The starting design was an antibody Fv of 220 residues, set against a group of surface loops on a Rieske (2Fe-2S) protein from Pseudomonas. Every structure and effect on binding described here was computed, and none was measured.

Target sequence: MNTAREVATDAPYIDVMAAADLPPGTQCVHVIGTRRVLLCHPQGQGIFAVSDMCPHARQPLSGGTMNGSSITCLKHGARFDLGNGQPLNGVCKKALQTFEIRIRDERIEVFLPVAP

Starting design: VH: EVQLQESGPSLVKPSQTLSLTCSVTGDSVSSNDWSWIRKFPGNKLEYMGYINDDGYLDYHPSLKSRISITRDTSKNQYYLQLNSVTTEDTATYYCASHVEGVWGAGTTVTVSS VL: DIVLTQSPATLSVTPGDSVSLSCRASQSIGTVLHWYQQKSHESPRLLIKYASESASGIPSRFSGSGSGTDFTLSINSVETEDFGMYFCQQTLISPDTFGGGTKLEIK

The predicted pose of the binder on its target:
Amino acid sequence: MNTAREVATDAPYIDVMAAADLPPGTQCVHVIGTRRVLLCHPQGQGIFAVSDMCPHARQPLSGGTMNGSSITCLKHGARFDLGNGQPLNGVCKKALQTFEIRIRDERIEVFLPVAP
Amino acid sequence: EVQLQESGPSLVKPSQTLSLTCSVTGDSVSSNDWSWIRKFPGNKLEYMGYINDDGYLDYHPSLKSRISITRDTSKNQYYLQLNSVTTEDTATYYCASHVEGVWGAGTTVTVSS
Amino acid sequence: DIVLTQSPATLSVTPGDSVSLSCRASQSIGTVLHWYQQKSHESPRLLIKYASESASGIPSRFSGSGSGTDFTLSINSVETEDFGMYFCQQTLISPDTFGGGTKLEIK
């Protein structure tokens, strides 16, 4: 029986905002603890959660151009897949950190595990 | 704690290459992003460029044909070269950690015959 | 290039006054604006990053606000050690750019 351990680690999803407040084509930055999380809702796609730090420029990714399920950093034009974080052009070699999300009771929740 | 110190000549003749060294302590030069900034007479600051941890170079477009930023991991230093200088390149030159915003003390370079 | 316009160019105050320094960007830069202090014969010191986040070790009398194109650095109850130059910097769009500075001086 492992109940004490679940209490210490048992808050994996954080309620962030109403889904209706993030219409298609928009982005929103949230600071959750020490993490800056960028929520992205590109036109014709689902909602994604990624780190607001471009791994190439080490500057905020927010405001980057979204096209399909990709985002392009304004600083140097590094382009990433919003679903898996993979770099999509030759500008950056490092992956963008992504987070799992779910929609529950019309709220966007982001998976932010406590460090292992 | 990161500390940076510039070194190099205080006087350079027009048409020559300005070469400056930034010595870094408290961090590895290969683990961070490192910039060069200059301050002209009259207190105008100009970002010149940086080198990131992967070696990617971001140069100010007006300097791109004349600037080179490089690093030497074994000495924990990074460098500025500015070719074909003119008197308009007279300034105080600073090295800095690009993200943390920690600057060296600065070194004044005069370009004069 | 993004032009940052700082105003006023000079601000003369008595210690104990509260002041606000303005930085206006030529186009939106979100919150990616930083404030530096430079006193005579010293290197610049980062005060505020990302418009409103205090840098490590900065006194609480310094605060920043704004987004988009209009940004403010506030100093609550100016101390004698605060006199000097203040610069804003944007790092969102290459090339990075600085404002022309505001000199804070004793009245």

Binder residues carry the prefix H: (heavy chain) or L: (light chain) and are numbered sequentially along each chain, not by an antibody scheme. Target residues have no prefix.

In the starting model, three basic side chains of the target formed salt bridges at the main site: R58 with H:D33, K94 with H:D53 and H:D54, and K75 with L:D96. H:Y50, H:Y56 and H:D58 gathered around H76. The light chain covered P60 with L:V32 and L:Y50, met L74 with L:L92, and hydrogen-bonded to Q59 through L:T91. Each variant was compared with the parent sequence, meaning the best design up to that point.

## Variant 1: H:N52Q

H:N52Q lengthened a CDR-H2 amide that only grazed the target's H56. Predicted binding was much weaker, and the change was dropped. No reliable pose emerged, so the cause is uncertain, but there may have been no room for an extra methylene.

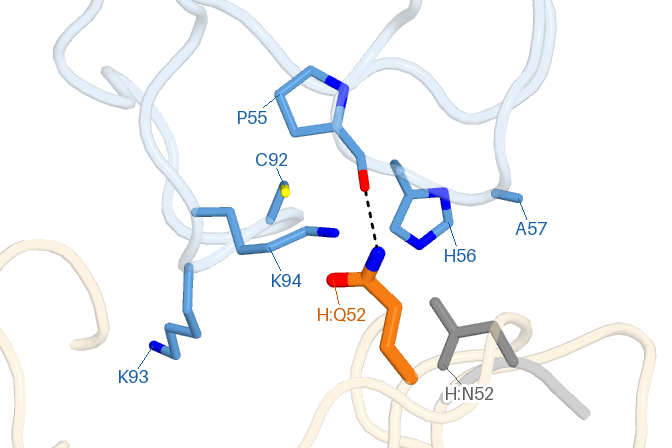
H:N52Q near H56, A57 and K94, with the old side chain in gray, the new one in orange and target residues in blue. In every panel, a dashed line is a polar contact in that particular model; only those that persist from model to model count as bonds in the text.

## Variant 2: H:H98D

In CDR-H3, H:H98D replaced a histidine that lightly brushed Q59 and K75. The change was predicted to be damaging and was not kept. The aspartate made no lasting contact with the target, although H:D33 gained packing against R58. Burying a charge without a partner may have been costly, even with basic residues nearby.

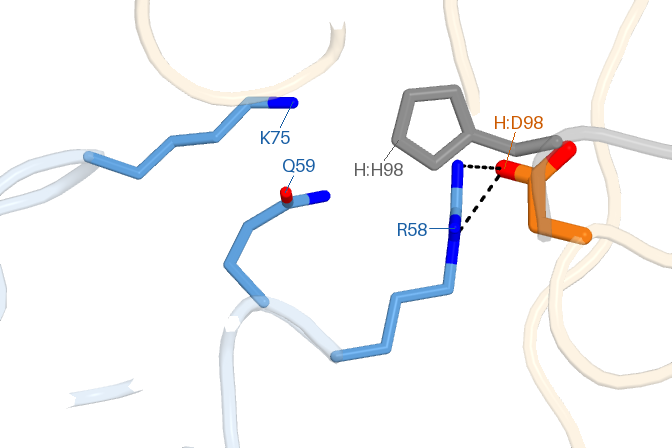
H:H98D with the target's R58, Q59 and K75.

## Variant 3: L:L92E

L:L92E put a carboxylate in place of the CDR-L3 leucine that rested against L74. This was predicted to be very harmful, and the leucine stayed. The complex could not be modelled with confidence. A leucine pair shields nonpolar surface from water, a benefit that glutamate probably forfeited.

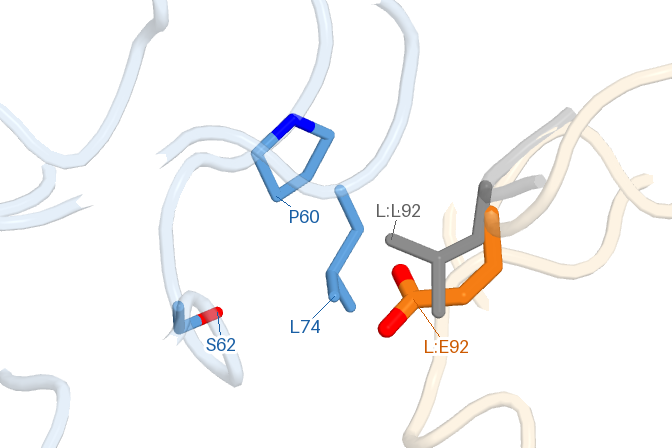
L:L92E overlaid on the parent's pose, beside P60, S62 and L74.

## Variant 4: L:Y50M

The CDR-L2 tyrosine that lay against P60 became methionine in L:Y50M. Predicted binding was sharply reduced, so the parent sequence stood. The variant found no dependable placement. Aromatic faces pair well with proline rings, and a flexible chain, though hydrophobic, may have been a poor substitute.

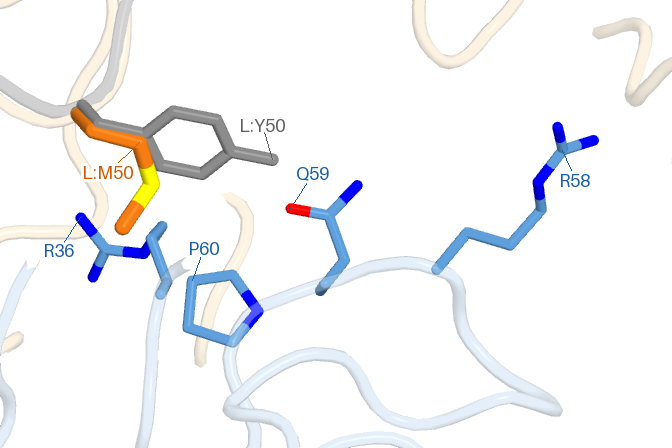
L:Y50M overlaid on the parent's pose, with R58, Q59 and P60.

## Variant 5: L:I93D

L:I93D introduced an acid at a CDR-L3 position where isoleucine had only a glancing contact with K75. The change was predicted to be severely damaging and was discarded. No trustworthy pose was obtained. K75 already had a partner in L:D96, and the position may have needed nonpolar bulk more than another charge.

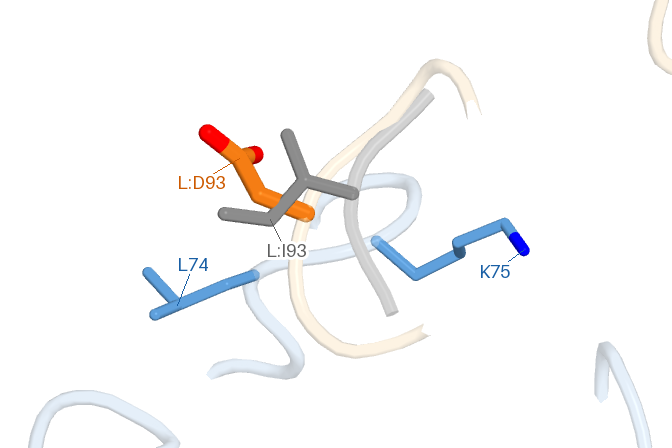
L:I93D beside the target's L74 and K75.

## Variant 6: L:I93F

L:I93F exchanged the same isoleucine, at the fringe of K75, for an aromatic ring. Predicted binding was stronger, and this variant became the parent sequence. The phenylalanine packed against L74, alongside L:L92. Its longer reach probably extended the hydrophobic patch, which aspartate could not have done.

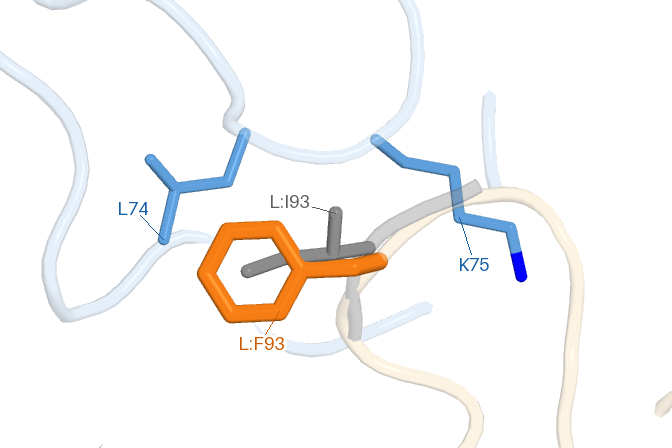
L:I93F with the target's L74 and K75.

## Variant 7: L:V32Y

In CDR-L1, L:V32Y enlarged a valine that sat against P60. The substitution was predicted to be highly damaging, and valine was retained. Modelling gave no convincing complex. With L:Y50 already on the proline, a second ring may have crowded the site.

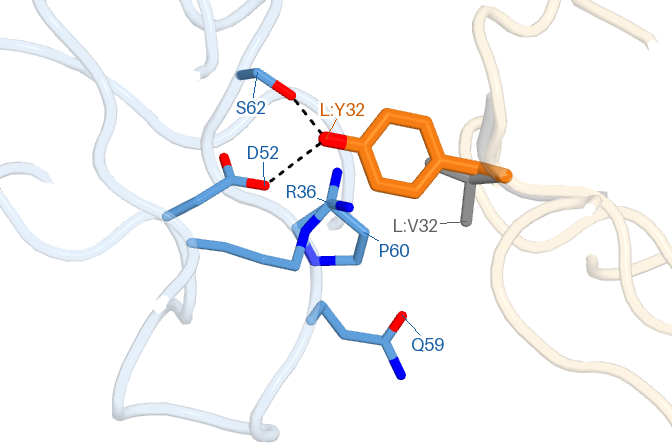
L:V32Y near R36, Q59, P60 and S62.

## Variant 8: L:L92D

L:L92D replaced the leucine on L74 with the shorter of the two acids. Predicted binding was far weaker, and the change was rejected. As with glutamate, the pose was uncertain. Similar results at two lengths suggested that the trouble lay in setting a charge against a nonpolar side chain.

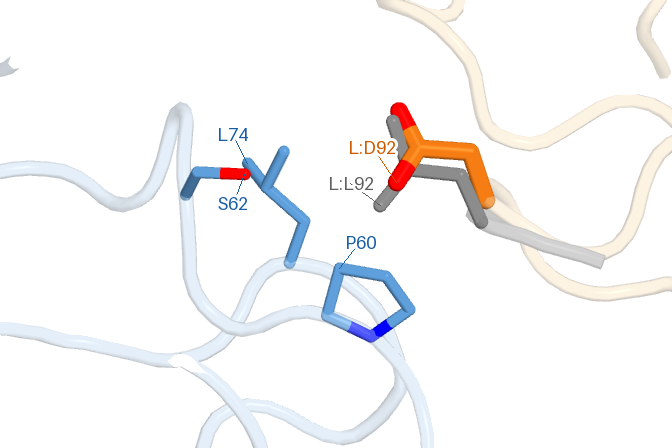
L:L92D overlaid on the parent's pose, near P60, S62 and L74.

## Variant 9: L:Y50N and L:D96Q

L:Y50N removed the ring on P60, while L:D96Q neutralized the salt-bridge partner of K75. Together they were predicted to be very harmful, and neither was kept. No credible pose remained. Losing either interaction could have mattered, and the variant did not separate the two.

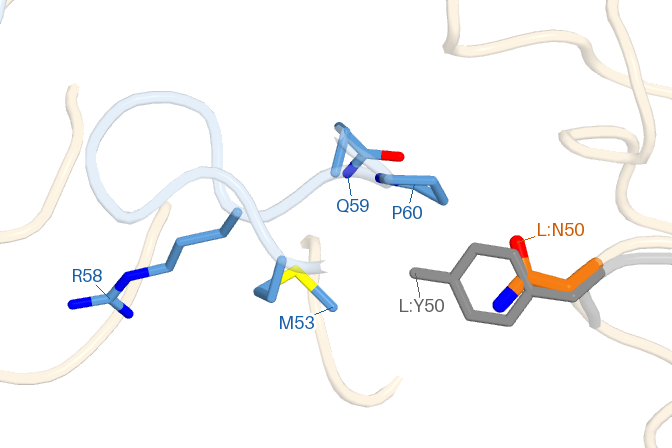
L:Y50N overlaid on the parent's pose, with R58, Q59 and P60.

## Variant 10: H:Y50H and L:Y50P

Two tyrosines changed at once: H:Y50H altered the one against H76, and L:Y50P the one against P60. Predicted binding fell steeply, leaving the parent sequence in place. The binder could not be positioned reliably. Histidine offers a smaller ring, and proline lacks an aromatic face and constrains the backbone, so either or both may have been responsible.

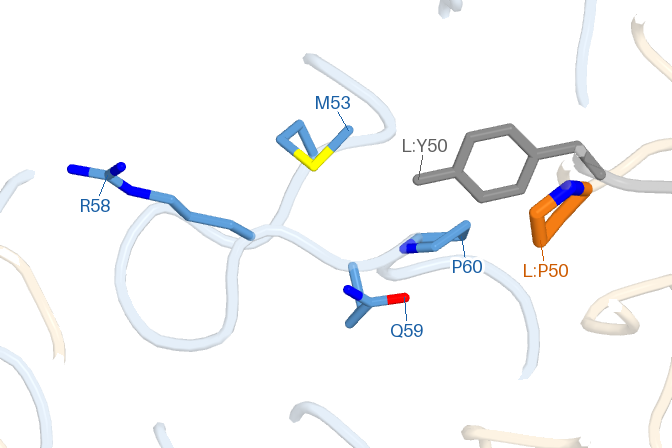
L:Y50P overlaid on the parent's pose, beside M53, Q59 and P60.

## Variant 11: H:D53N and L:T31S

H:D53N took the charge from an aspartate that, in the current parent sequence, packed against R58 and formed salt bridges to both R58 and K94. L:T31S trimmed a threonine that skimmed R36. Predicted binding was greatly reduced, and the pair was set aside.

The pose shifted, the asparagine held only a hydrogen bond to K94, and the serine had no stable contact. The lost salt bridges were the likelier cause, although neither change was tried alone.

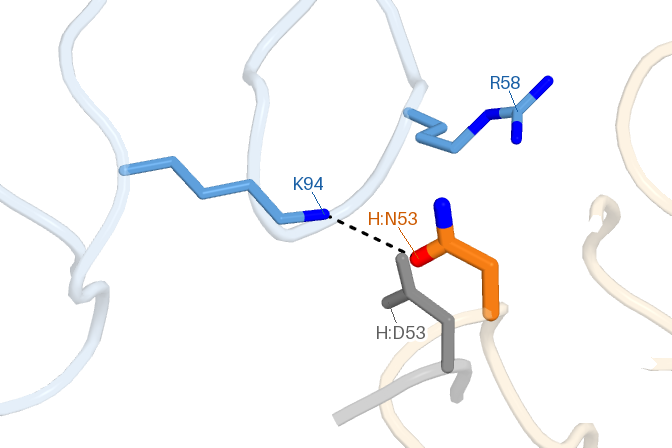
H:D53N with the target's R58 and K94.

## Variant 12: H:D54E

H:D54E added a methylene to the neighbouring CDR-H2 acid, which formed a salt bridge with K94. The change was predicted to be advantageous and was carried forward. Glutamate preserved the bridge, packed against K93 and K94, and hydrogen-bonded to the backbone of both. H:N52 also gained a hydrogen bond to H56. The extra length apparently let the carboxylate engage the loop itself as well as the lysine's charge.

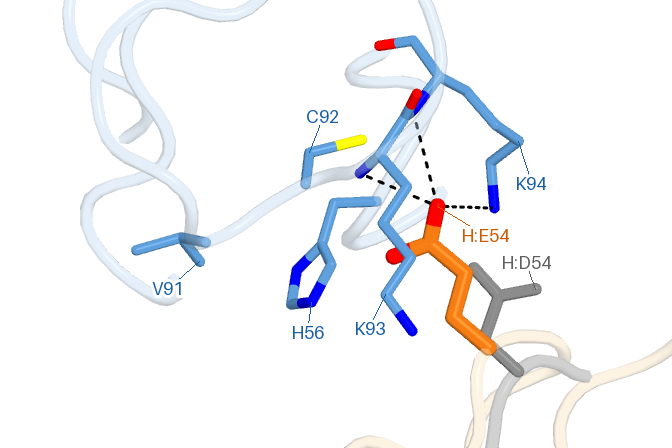
H:D54E beside C92, K93 and K94.

## Variant 13: L:T91Y

The CDR-L3 threonine replaced in L:T91Y hydrogen-bonded to Q59 and, through its backbone, to K75. Tyrosine was predicted to be strongly damaging and was not adopted. There was no well-defined pose. A large, rigid ring probably could not fit while preserving those bonds.

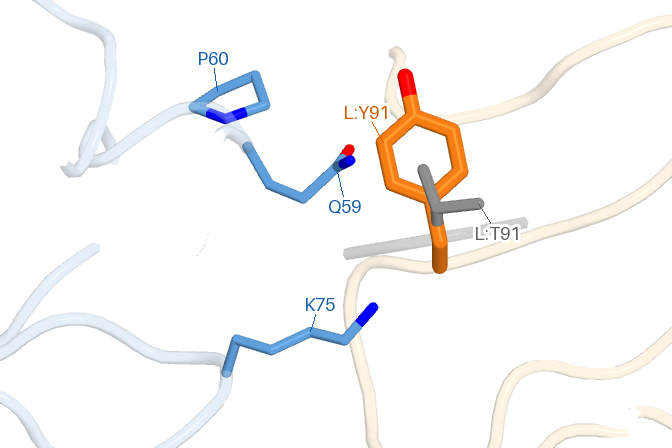
L:T91Y overlaid on the parent's pose, among Q59, P60 and K75.

## Variant 14: L:S54R and L:L92I

L:S54R changed a CDR-L2 serine with no persistent target contact, and L:L92I reshaped the leucine on L74. Predicted binding was essentially unchanged, so the parent sequence was retained. The arginine likewise stayed clear of the target, while the isoleucine packed on P60 as well as L74. Unlike the two acids, it kept the position hydrophobic, which probably explained why the pair was tolerated.

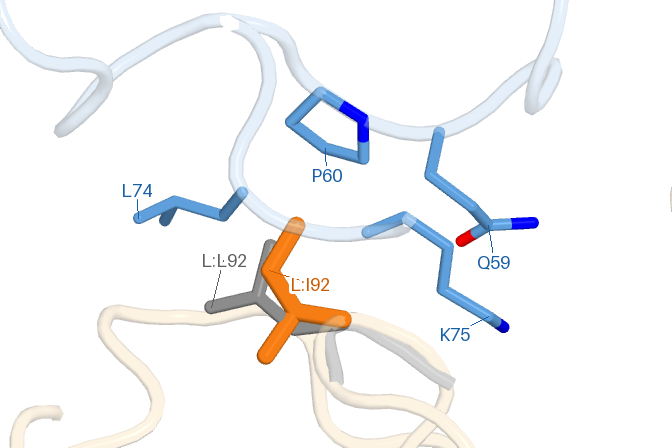
L:L92I with the target's Q59, P60, L74 and K75.

## Variant 15: L:S94N

L:S94N placed an amide where a small CDR-L3 serine packed against K75. Predicted binding was much weaker, and serine stayed. The asparagine nevertheless kept the packing and added a hydrogen bond to K75. Elsewhere, H:H98 gained a hydrogen bond to Q59 and L:Y50 packed on R36, while H:N52 lost its bond to H56. These contacts did not readily explain so large a decline.

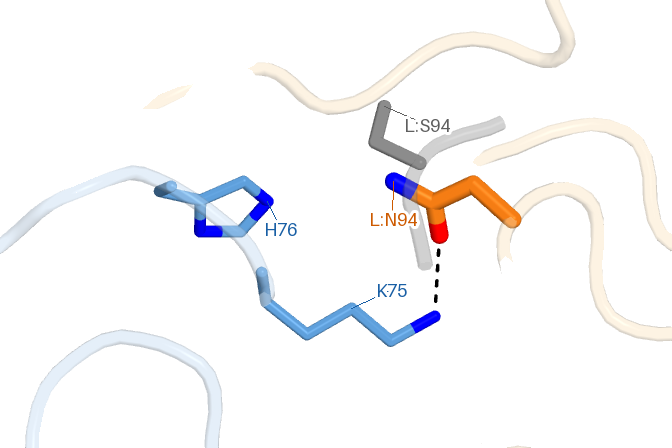
L:S94N beside the target's K75 and H76.

## Variant 16: H:E54M

H:E54M substituted methionine for the glutamate that packed against K93 and K94, bonded to their backbone and paired with the charge of K94. The change was predicted to be very harmful and was abandoned. No secure pose was found. Methionine has similar reach but no carboxylate, so the earlier gain probably depended on length and polar chemistry together.

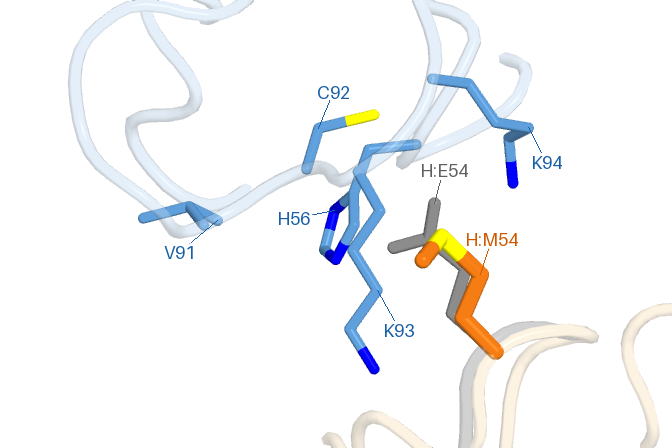
H:E54M overlaid on the parent's pose, near C92, K93 and K94.

## Variant 17: H:H98T and L:T91Q

H:H98T shrank the histidine at the edge of Q59 and K75. L:T91Q lengthened the threonine that bonded to Q59 and, by its backbone, to K75. Predicted binding was improved, and both changes were kept.

The glutamine maintained both hydrogen bonds, the new heavy-chain threonine had no steady contact, and L:Y50 gained a hydrogen bond to Q59. A flexible amide may have fitted where tyrosine had not, and threonine avoided the charge of the earlier aspartate. Neither change could be credited alone.

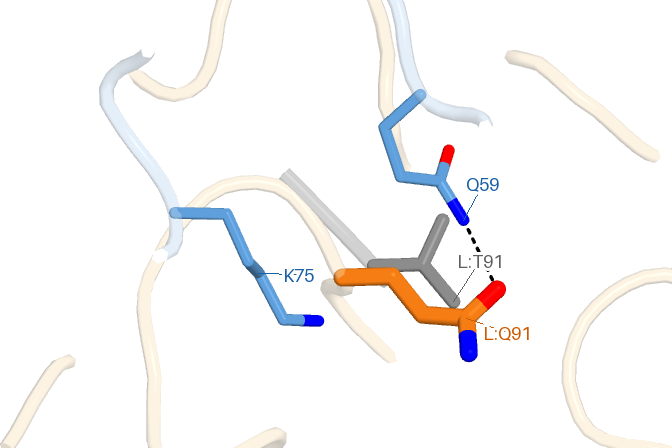
L:T91Q with the target's Q59 and K75.

## The resulting design

The best design overall was variant 17, which carried L:I93F, H:D54E, H:H98T and L:T91Q. Its predicted binding was much stronger than that of the starting design, and its interface was modelled with confidence.

Final design: VH: EVQLQESGPSLVKPSQTLSLTCSVTGDSVSSNDWSWIRKFPGNKLEYMGYINDEGYLDYHPSLKSRISITRDTSKNQYYLQLNSVTTEDTATYYCASTVEGVWGAGTTVTVSS VL: DIVLTQSPATLSVTPGDSVSLSCRASQSIGTVLHWYQQKSHESPRLLIKYASESASGIPSRFSGSGSGTDFTLSINSVETEDFGMYFCQQQLFSPDTFGGGTKLEIK

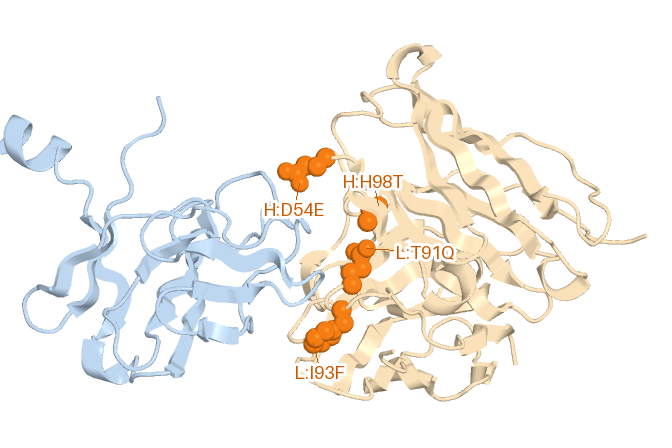
The whole final complex, with the target in pale blue, the binder in pale orange and the side chains that differ from the start as orange spheres.

## What the predictions favored

On the target's basic loops, the predictions favored well-placed acids: H:D33 at R58, H:D53 at R58 and K94, a glutamate at H:54 reaching K94 and the adjoining backbone, and L:D96 at K75. Support was most direct for H:54, since H:D53 and L:D96 were changed only in pairs and H:D33 was never varied.

The nonpolar patch called for leucine or isoleucine at L:92 and phenylalanine at L:93 against L74, with a compact L:V32 and an aromatic L:Y50 against P60. Q59 was served by hydrogen bonds from L:Y50 and L:Q91, the latter introduced together with a small, neutral H:T98. H:N52 bonded to H56, while H:Y50, H:Y56 and H:D58 surrounded H76, though those three were not tested individually.

The predictions disfavored acids at L:92, L:93 and H:98, even with a lysine close by. They also argued against removing the ring at L:50 or the carboxylate at H:54, introducing tyrosine at L:32 or L:91, and enlarging H:N52 or L:S94. Added reach was favored where it brought matching chemistry to the target: a ring to L74, and a carboxylate to the K93–K94 loop.